# Heavy- and Light-Chain Contacts on an ABM Domain-Containing Protein

Target, an ABM domain-containing protein from bacteria: MVIEIATIYVKEEAEVEFVTDFAKGLEVLNRQPGCQGLRWGKRVEPELAYVLEVEWTNIEDHFNFRGTEDYVTFGGFFRQYLSQPPEVVHFEPDN

Starting design, an antibody Fv with heavy chain (H:) and light chain (L:): VH: EVKLEESGGGLVQPGGSMKLSCAASGFIFSAYAMDWVRQSPEKGLEWVAEITDELEGYAIHYAESVKGRFTVSRDDSKSSVYLQMNSLRAEDTGIYYCSGAVFRYWGQGTLVTVSA VL: QVVLTQSPGIMSASPGEKVTITCSASSSVSPMYWFQQKPGTSPKLWIYSTSNLASGVPARFRGSGSGTSYSLTISRMEAEDAATYYCQQLSSFPFTFGGGTKLEIK

The structures and the changes in binding were all computed with a structure prediction model, and none was measured in the laboratory. Residues are numbered sequentially along each chain shown, and those without a prefix belong to the target.

## CDR-H3 beside Phe63, Asn64 and Gly67

The first trial combined H:Arg104Thr, in CDR-H3, with L:Phe93Ile, in CDR-L3. H:Arg104 had hydrogen-bonded to Asn64 and packed against Gly67, whereas L:Phe93 had made no steady contact with the target. There was reason to expect that this pair of replacements made binding to the target weaker, and the starting design was kept. Neither new residue held a steady contact. L:Ser49 gained a hydrogen bond to Asn64, but H:Tyr32 lost its bond to the backbone of Thr68 and H:Glu54 its salt bridge with Arg79. Threonine is shorter than arginine and uncharged, which probably explains the lost contacts at position 104, though the trial could not separate the two replacements.

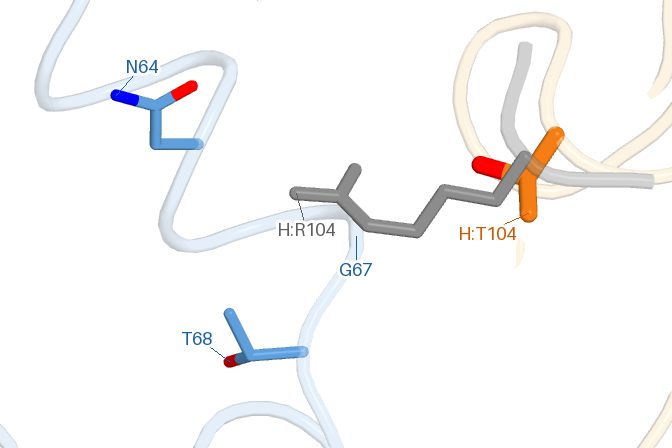
Close-up of H:Arg104Thr near Asn64, Gly67 and Thr68, with the old side chain in gray, the new one in orange and the target's residues in blue. Only one of the repeated predictions is pictured each time, with dashes for its possible hydrogen bonds; only those that persist from model to model count as bonds in the text.

The second trial made H:Val102Leu, also in CDR-H3. The valine had packed against Phe63, Arg66 and Gly67. It seemed that the H:Val102Leu variant would bind the target less strongly than the best design so far, which therefore stayed as it was. The leucine kept only Phe63, and H:Tyr32 lost both its packing on Arg66 and its hydrogen bond to the backbone of Thr68, while L:Ser49 again gained one to Asn64. Both side chains are hydrophobic, so the difference was more likely one of size and shape than of polarity.

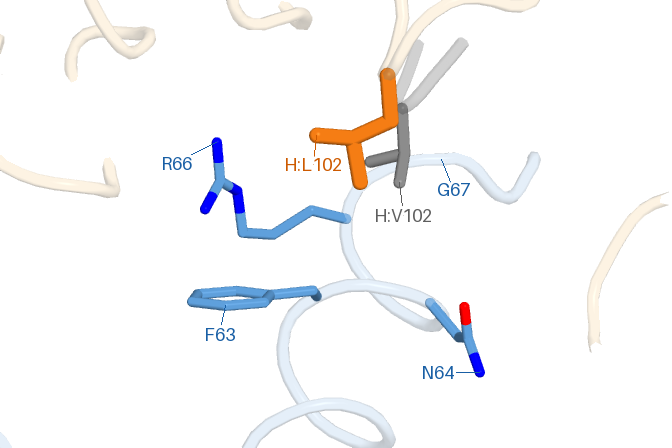
Close-up of H:Val102Leu near Phe63, Asn64, Arg66 and Gly67.

## CDR-H2 at Tyr71 and CDR-L1 at Glu60

The third trial paired H:Asp53Met, in CDR-H2, with L:Phe95Ile, in CDR-L3. H:Asp53 had hydrogen-bonded to Tyr71 and packed against it, and L:Phe95 had packed against Phe63. The predicted effect of the pair on binding was strongly unfavorable, and neither replacement was retained. The model gave no trustworthy placement for the complex, so no new contacts could be read. Methionine cannot replace the charge of aspartate, and isoleucine lacks an aromatic ring; either loss may have contributed.

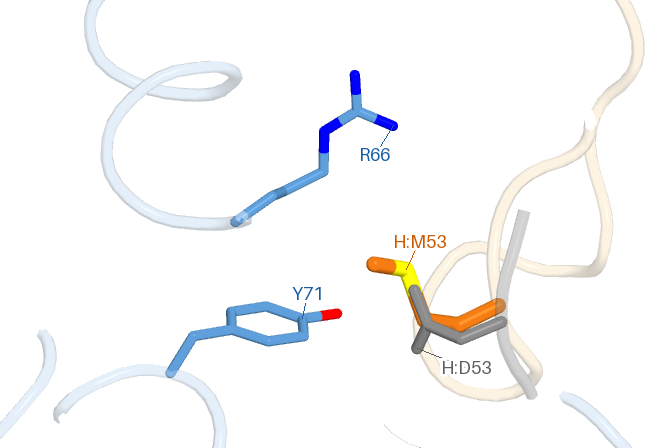
Close-up of H:Asp53Met near Arg66 and Tyr71.

The fourth trial made L:Ser30Gly, in CDR-L1, where the serine had bonded to Glu60 through its backbone. The likely effect of L:Ser30Gly was that binding became much stronger, and the variant became the best design so far. The glycine kept the backbone hydrogen bond. Elsewhere, L:Pro31 now packed against Asn58, and H:Glu56 formed a salt bridge with Arg66 as H:Glu50 lost its own to that residue; the bridge between H:Glu54 and Arg79 was also lost. The serine side chain had not made the bond, so little was given up with it, and the smaller glycine may have let the loop settle more favorably.

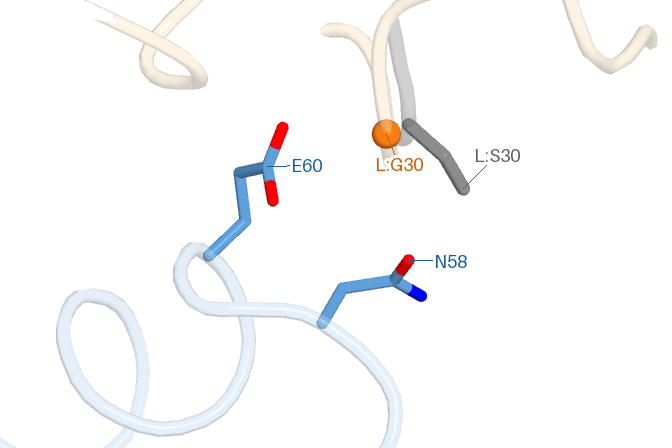
Close-up of L:Ser30Gly near Asn58 and Glu60.

## CDR-H3 and CDR-H1 around Arg66 and Gly67

The fifth trial joined H:Val102Met to L:Phe93Tyr. The valine packed against Phe63, Arg66 and Gly67, and the phenylalanine still had no steady contact. There was reason to expect that the two replacements together made binding to the target stronger, and both were carried forward. H:Met102 packed against the same three residues, and L:Tyr93 came only lightly against Phe63 and Arg66. H:Tyr32 gained packing on Thr68, and H:Ala101 on Gly67. Methionine is long, flexible and hydrophobic, and may have suited this surface, but the share due to each replacement remained unknown.

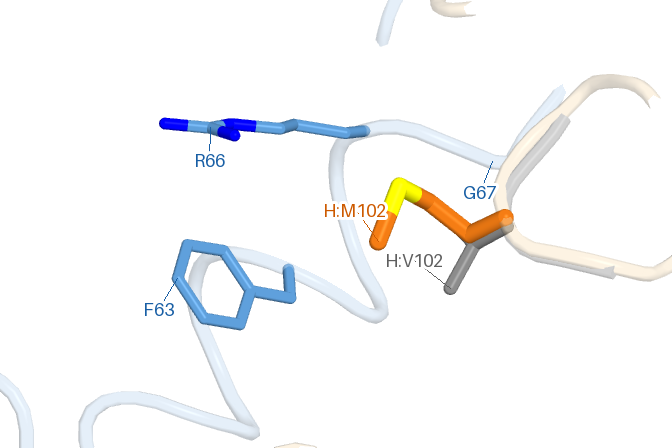
Close-up of H:Val102Met near Phe63, Arg66 and Gly67.

The sixth trial changed two neighbors in CDR-H1, H:Ala31Ile and H:Tyr32Trp. H:Ala31 packed against Val72. H:Tyr32 packed against Arg66, Gly67, Thr68 and Val72, and its side chain hydrogen-bonded to the backbone of Thr68. It seemed that the double variant would bind the target far less strongly than the best design so far, and it was set aside. H:Ile31 touched Val72 and Arg79, but H:Trp32 kept only light contact with Arg66 and Val72, and H:Met102 lost Gly67. Tryptophan's greater bulk probably fitted poorly where tyrosine had sat, although the isoleucine may also have contributed.

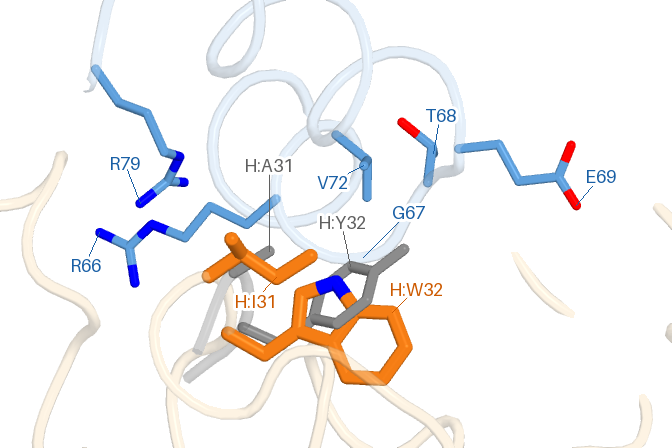
Close-up of H:Tyr32Trp and H:Ala31Ile near Arg66, Gly67, Thr68, Glu69, Val72 and Arg79.

The seventh trial combined H:Arg104Asn with L:Pro31Gly. H:Arg104 hydrogen-bonded to Asn64 and to the backbone of Gly67, which it also packed against; L:Pro31 packed against Asn58 and Glu60. The predicted effect of this pair on binding was favorable, and the variant became the best design so far. Yet the new residues made only slight contact, H:Asn104 with Gly67 and L:Gly31 with Glu60. The packing of H:Ala101 on Gly67 and a hydrogen bond from L:Ser91 to Glu60 also disappeared. The contacts therefore did not explain the gain, and it could not be assigned to either replacement.

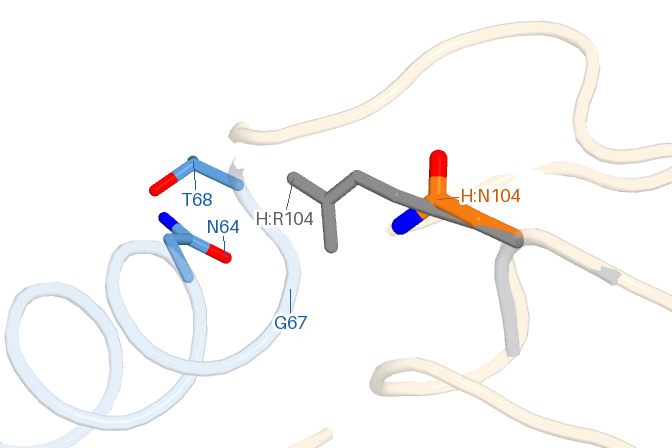
Close-up of H:Arg104Asn near Asn64, Gly67 and Thr68.

The eighth trial made H:Ser30Asn, in CDR-H1, where the serine lay at the margin and only grazed Arg79. The likely effect of H:Ser30Asn was that binding became neither stronger nor weaker, and serine was kept. The asparagine grazed Arg79 in the same way. Exchanging one small, polar residue for another would be expected to matter little where contact was so slight.

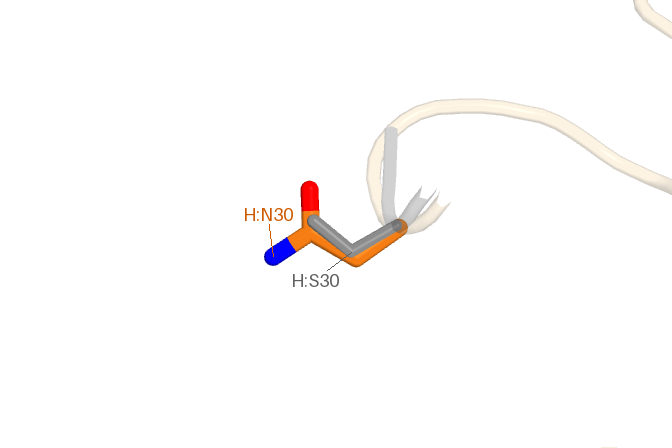
Close-up of H:Ser30Asn, with no target residue close enough to be drawn.

## CDR-L1 along Glu60 and Asn64

The ninth trial made L:Tyr33Gln. The tyrosine packed against Glu60 and Asn64 and hydrogen-bonded to Asn64. There was reason to expect that L:Tyr33Gln made binding to the target neither stronger nor weaker, and tyrosine stayed in the best design so far. The glutamine kept the hydrogen bond but lost the packing. Its polar side chain could evidently still serve Asn64 in the model, which suggested that the aromatic ring was not essential.

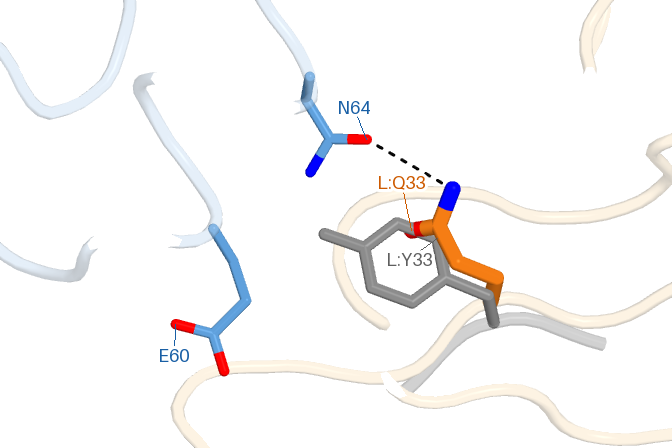
Close-up of L:Tyr33Gln near Glu60 and Asn64.

The tenth trial tested L:Tyr33Lys at the same position, again replacing the tyrosine that packed against Glu60 and Asn64 and bonded to the latter. It seemed that the L:Tyr33Lys variant would bind the target about as strongly as the best design so far, which was left unaltered. The lysine only brushed Asn64. Around it, H:Asn104 gained a hydrogen bond to the backbone of Gly67, L:Gly31 a backbone hydrogen bond to Glu60, and L:Leu90 packing on Phe63. These gains may have offset what the tyrosine had supplied.

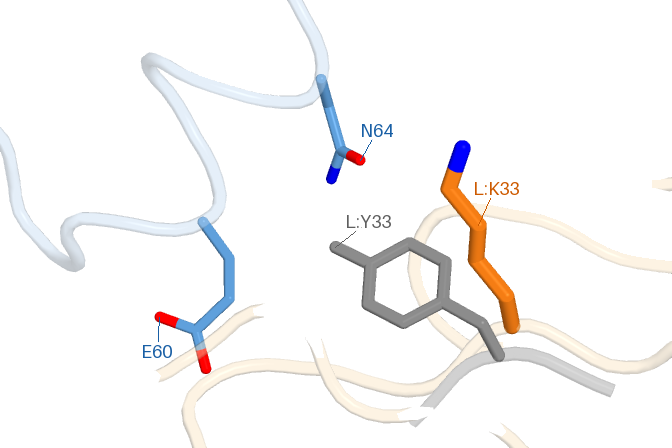
Close-up of L:Tyr33Lys near Glu60 and Asn64.

The eleventh trial paired H:Tyr32Phe with L:Gly31Tyr. H:Tyr32 packed against Arg66, Gly67, Thr68 and Val72 and hydrogen-bonded to the backbone of Thr68, while L:Gly31 lightly touched Glu60. The predicted effect of the pair on binding was null, and neither was carried forward. H:Phe32 kept all four packing contacts but, lacking a hydroxyl group, lost the hydrogen bond; H:Ala31 also lost Val72. L:Tyr31 packed against Asn58, Glu60 and Asp61, hydrogen-bonded to Asn58 and Asp61, and bonded to Glu60 through its backbone. Either both changes were tolerated or a loss on one chain was balanced by a gain on the other.

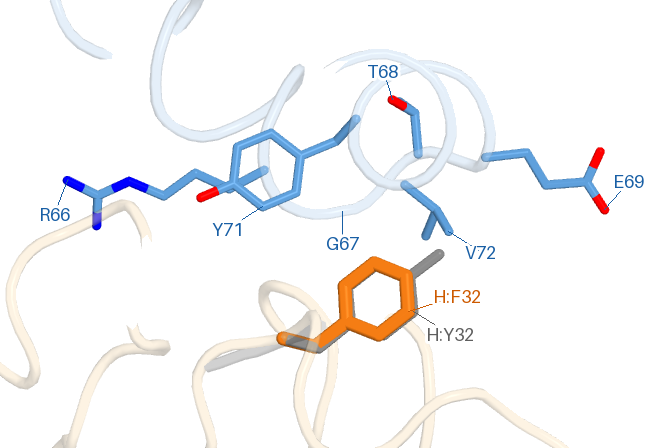
Close-up of H:Tyr32Phe near Arg66, Gly67, Thr68, Glu69, Tyr71 and Val72.

## CDR-H2 at Tyr71 and Pro86

The twelfth trial made H:Asp53His alone, at the aspartate that hydrogen-bonded to Tyr71 and packed against it. The likely effect of H:Asp53His was that binding became much weaker, and aspartate was kept. The histidine still made both contacts, so these did not account for the result. H:Leu55, however, lost its packing on Tyr71 and Arg79. L:Ser91 gained a hydrogen bond to Glu60, and H:Glu56 no longer lay close to the like-charged Glu4. Histidine is larger than aspartate and lacks its negative charge, and either difference may have disturbed the loop.

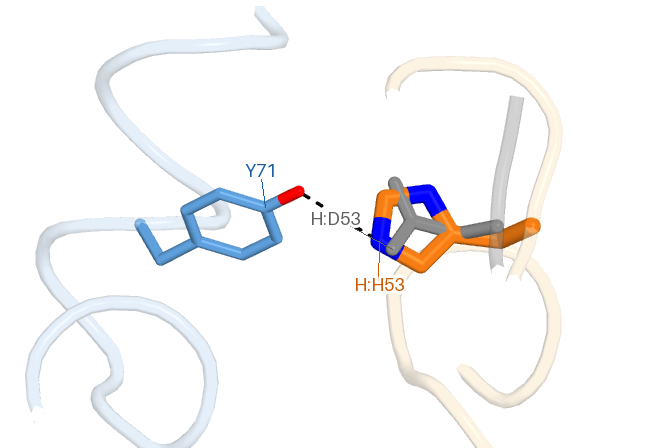
Close-up of H:Asp53His near Tyr71.

The thirteenth trial made H:Gly57Gln, where the glycine only skimmed Pro85 and Pro86. There was reason to expect that H:Gly57Gln made binding to the target weaker, and glycine remained. The glutamine packed against Pro86 and Glu87, H:Leu55 gained Pro86, H:Ala101 gained Gly67, and H:Asn104 hydrogen-bonded to the backbone of Gly67. Against this, H:Glu56 lost its hydrogen bond to Tyr71, along with its closeness to Glu4. Contact had increased overall, so the added bulk may have carried a cost that the contacts did not show.

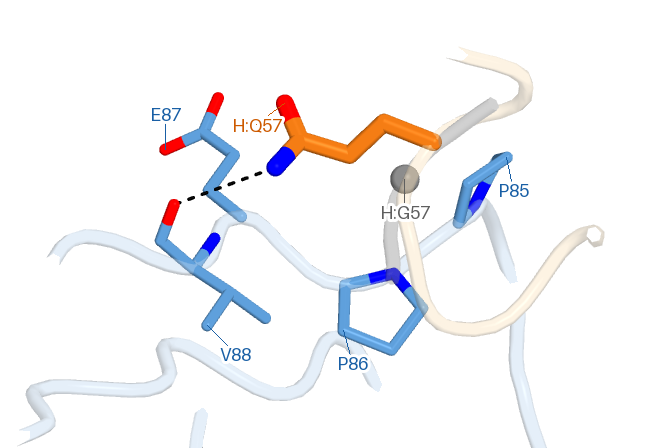
Close-up of H:Gly57Gln near Pro85, Pro86, Glu87 and Val88.

## CDR-L1 at Glu60, with CDR-H2 and CDR-H3

The fourteenth trial combined H:Tyr58Phe with L:Gly30Arg. H:Tyr58 packed against Pro85, and L:Gly30 held its backbone hydrogen bond to Glu60. It seemed that the double variant would bind the target far less strongly than the best design so far, which was retained. H:Phe58 still packed against Pro85. L:Arg30 packed against Asn58 and Glu60 but lost the backbone bond, while L:Gly31, through its backbone, and L:Tyr33 gained bonds to Glu60. H:Tyr32 lost its packing on Thr68. The long arginine may have disturbed the loop despite a charge opposite to that of Glu60, but the tyrosine's lost hydroxyl could not be excluded.

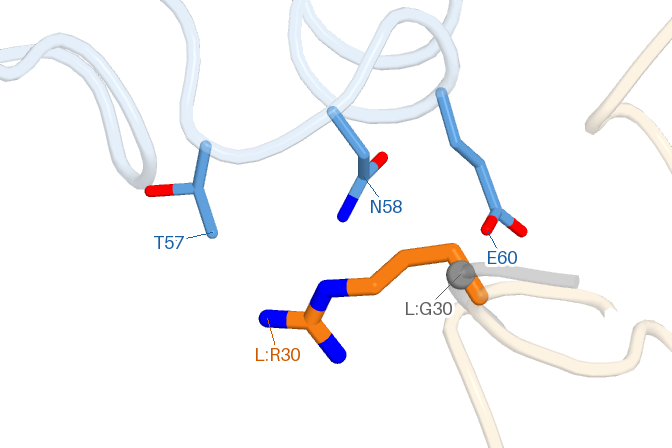
Close-up of L:Gly30Arg near Thr57, Asn58 and Glu60.

The fifteenth trial joined H:Asn104Glu to L:Gly30Asn. H:Asn104 touched Gly67 slightly, and L:Gly30 bonded to Glu60 through its backbone. The predicted effect of the pair on binding was strongly unfavorable, and both original residues stayed. H:Glu104 touched Gly67 no more firmly. L:Asn30 packed against Asn58 and Glu60 without the backbone bond, although L:Gly31, again through its backbone, L:Tyr33 and L:Ser91 all gained bonds to Glu60. H:Tyr32 lost its packing on Arg66 and Thr68. A side chain at L:30 and a new negative charge at H:104 were both possible causes.

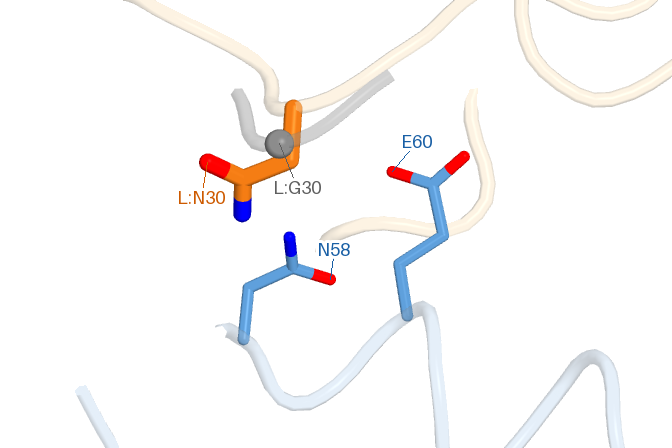
Close-up of L:Gly30Asn near Asn58 and Glu60.

The sixteenth trial changed H:Asp53Ile and H:Leu55Phe together. H:Asp53 hydrogen-bonded to Tyr71 and packed against it, and H:Leu55 packed against Tyr71, Phe78 and Arg79. The likely effect of the pair was that binding became much weaker, and neither was adopted. The complex could not be placed reliably, leaving no new contacts to interpret. Isoleucine has neither the charge nor the polarity of aspartate, a probable part of the loss; the role of the larger phenylalanine was unresolved.

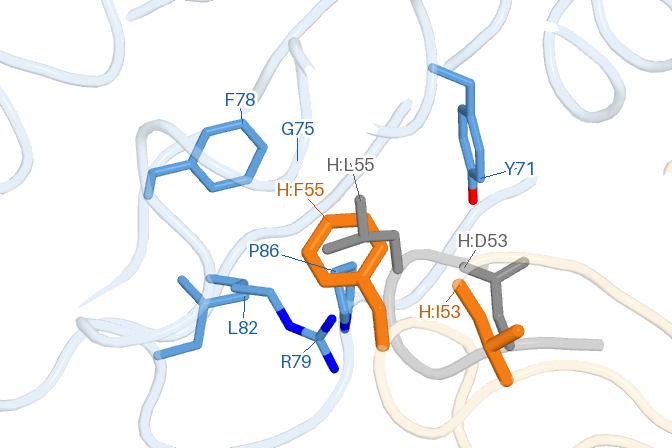
Close-up of H:Leu55Phe and H:Asp53Ile near Tyr71, Gly75, Phe78, Arg79, Leu82 and Pro86.

The seventeenth trial made L:Gly31Arg, where the glycine lightly touched Glu60. There was reason to expect that L:Gly31Arg made binding to the target neither stronger nor weaker, and glycine was kept. The arginine packed against Glu60, bonded to it through its backbone, and formed a salt bridge with Asp61. Opposite charges explain the bridge, but the contacts did not show why it brought no predicted benefit.

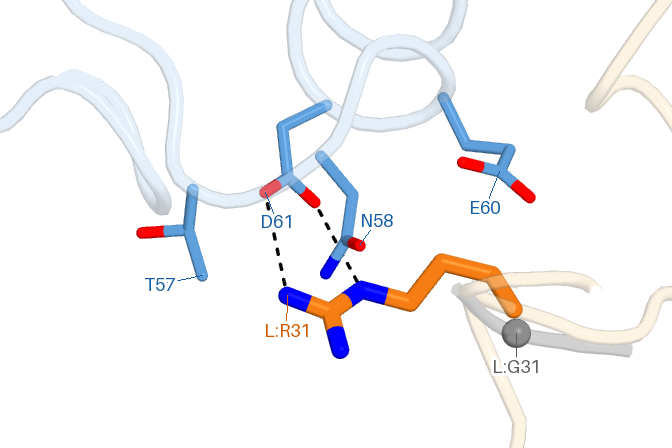
Close-up of L:Gly31Arg near Thr57, Asn58, Glu60 and Asp61.

## The assembled interface

The overall best was the variant from the seventh trial, which carried L:Ser30Gly, H:Val102Met, L:Phe93Tyr, H:Arg104Asn and L:Pro31Gly. Its binding was predicted to be much stronger than that of the starting design.

Final design, heavy and light chains: VH: EVKLEESGGGLVQPGGSMKLSCAASGFIFSAYAMDWVRQSPEKGLEWVAEITDELEGYAIHYAESVKGRFTVSRDDSKSSVYLQMNSLRAEDTGIYYCSGAMFNYWGQGTLVTVSA VL: QVVLTQSPGIMSASPGEKVTITCSASSSVGGMYWFQQKPGTSPKLWIYSTSNLASGVPARFRGSGSGTSYSLTISRMEAEDAATYYCQQLSSYPFTFGGGTKLEIK

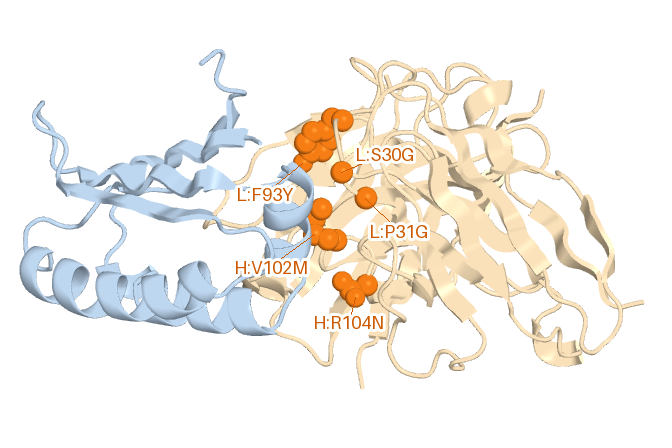
The whole final complex, with the target in pale blue, the binder in pale orange and the side chains that differ from the start as orange spheres.

## What this target wants from a binder

The predictions favored aspartate at H:53, facing Tyr71. Histidine alone was much worse there, and methionine and isoleucine also failed, each alongside a second replacement. Beside it, H:Leu55 supplied hydrophobic packing on Tyr71, Phe78 and Arg79. Glycine was favored at H:57, where glutamine weakened predicted binding despite adding contacts.

Around Phe63, Arg66 and Gly67, position H:102 called for a hydrophobic side chain of the right shape: leucine was worse than valine, and methionine was favored, though only in company with L:Phe93Tyr. At H:32 an aromatic residue packed well. Phenylalanine appeared tolerable and tryptophan unsuitable, but both were tested in pairs.

Opposite Glu60, L:30 favored glycine, clearly so over serine. Arginine and asparagine there accompanied large predicted losses, with other replacements present. Positions L:31 and L:33 were more permissive, and new polar or charged contacts there brought no predicted gain. The preference at H:104 stayed open, because every replacement there was paired.

The predictions therefore favor keeping H:Asp53, leaving H:57 and L:30 without side chains, and not judging a replacement by the number of contacts it adds.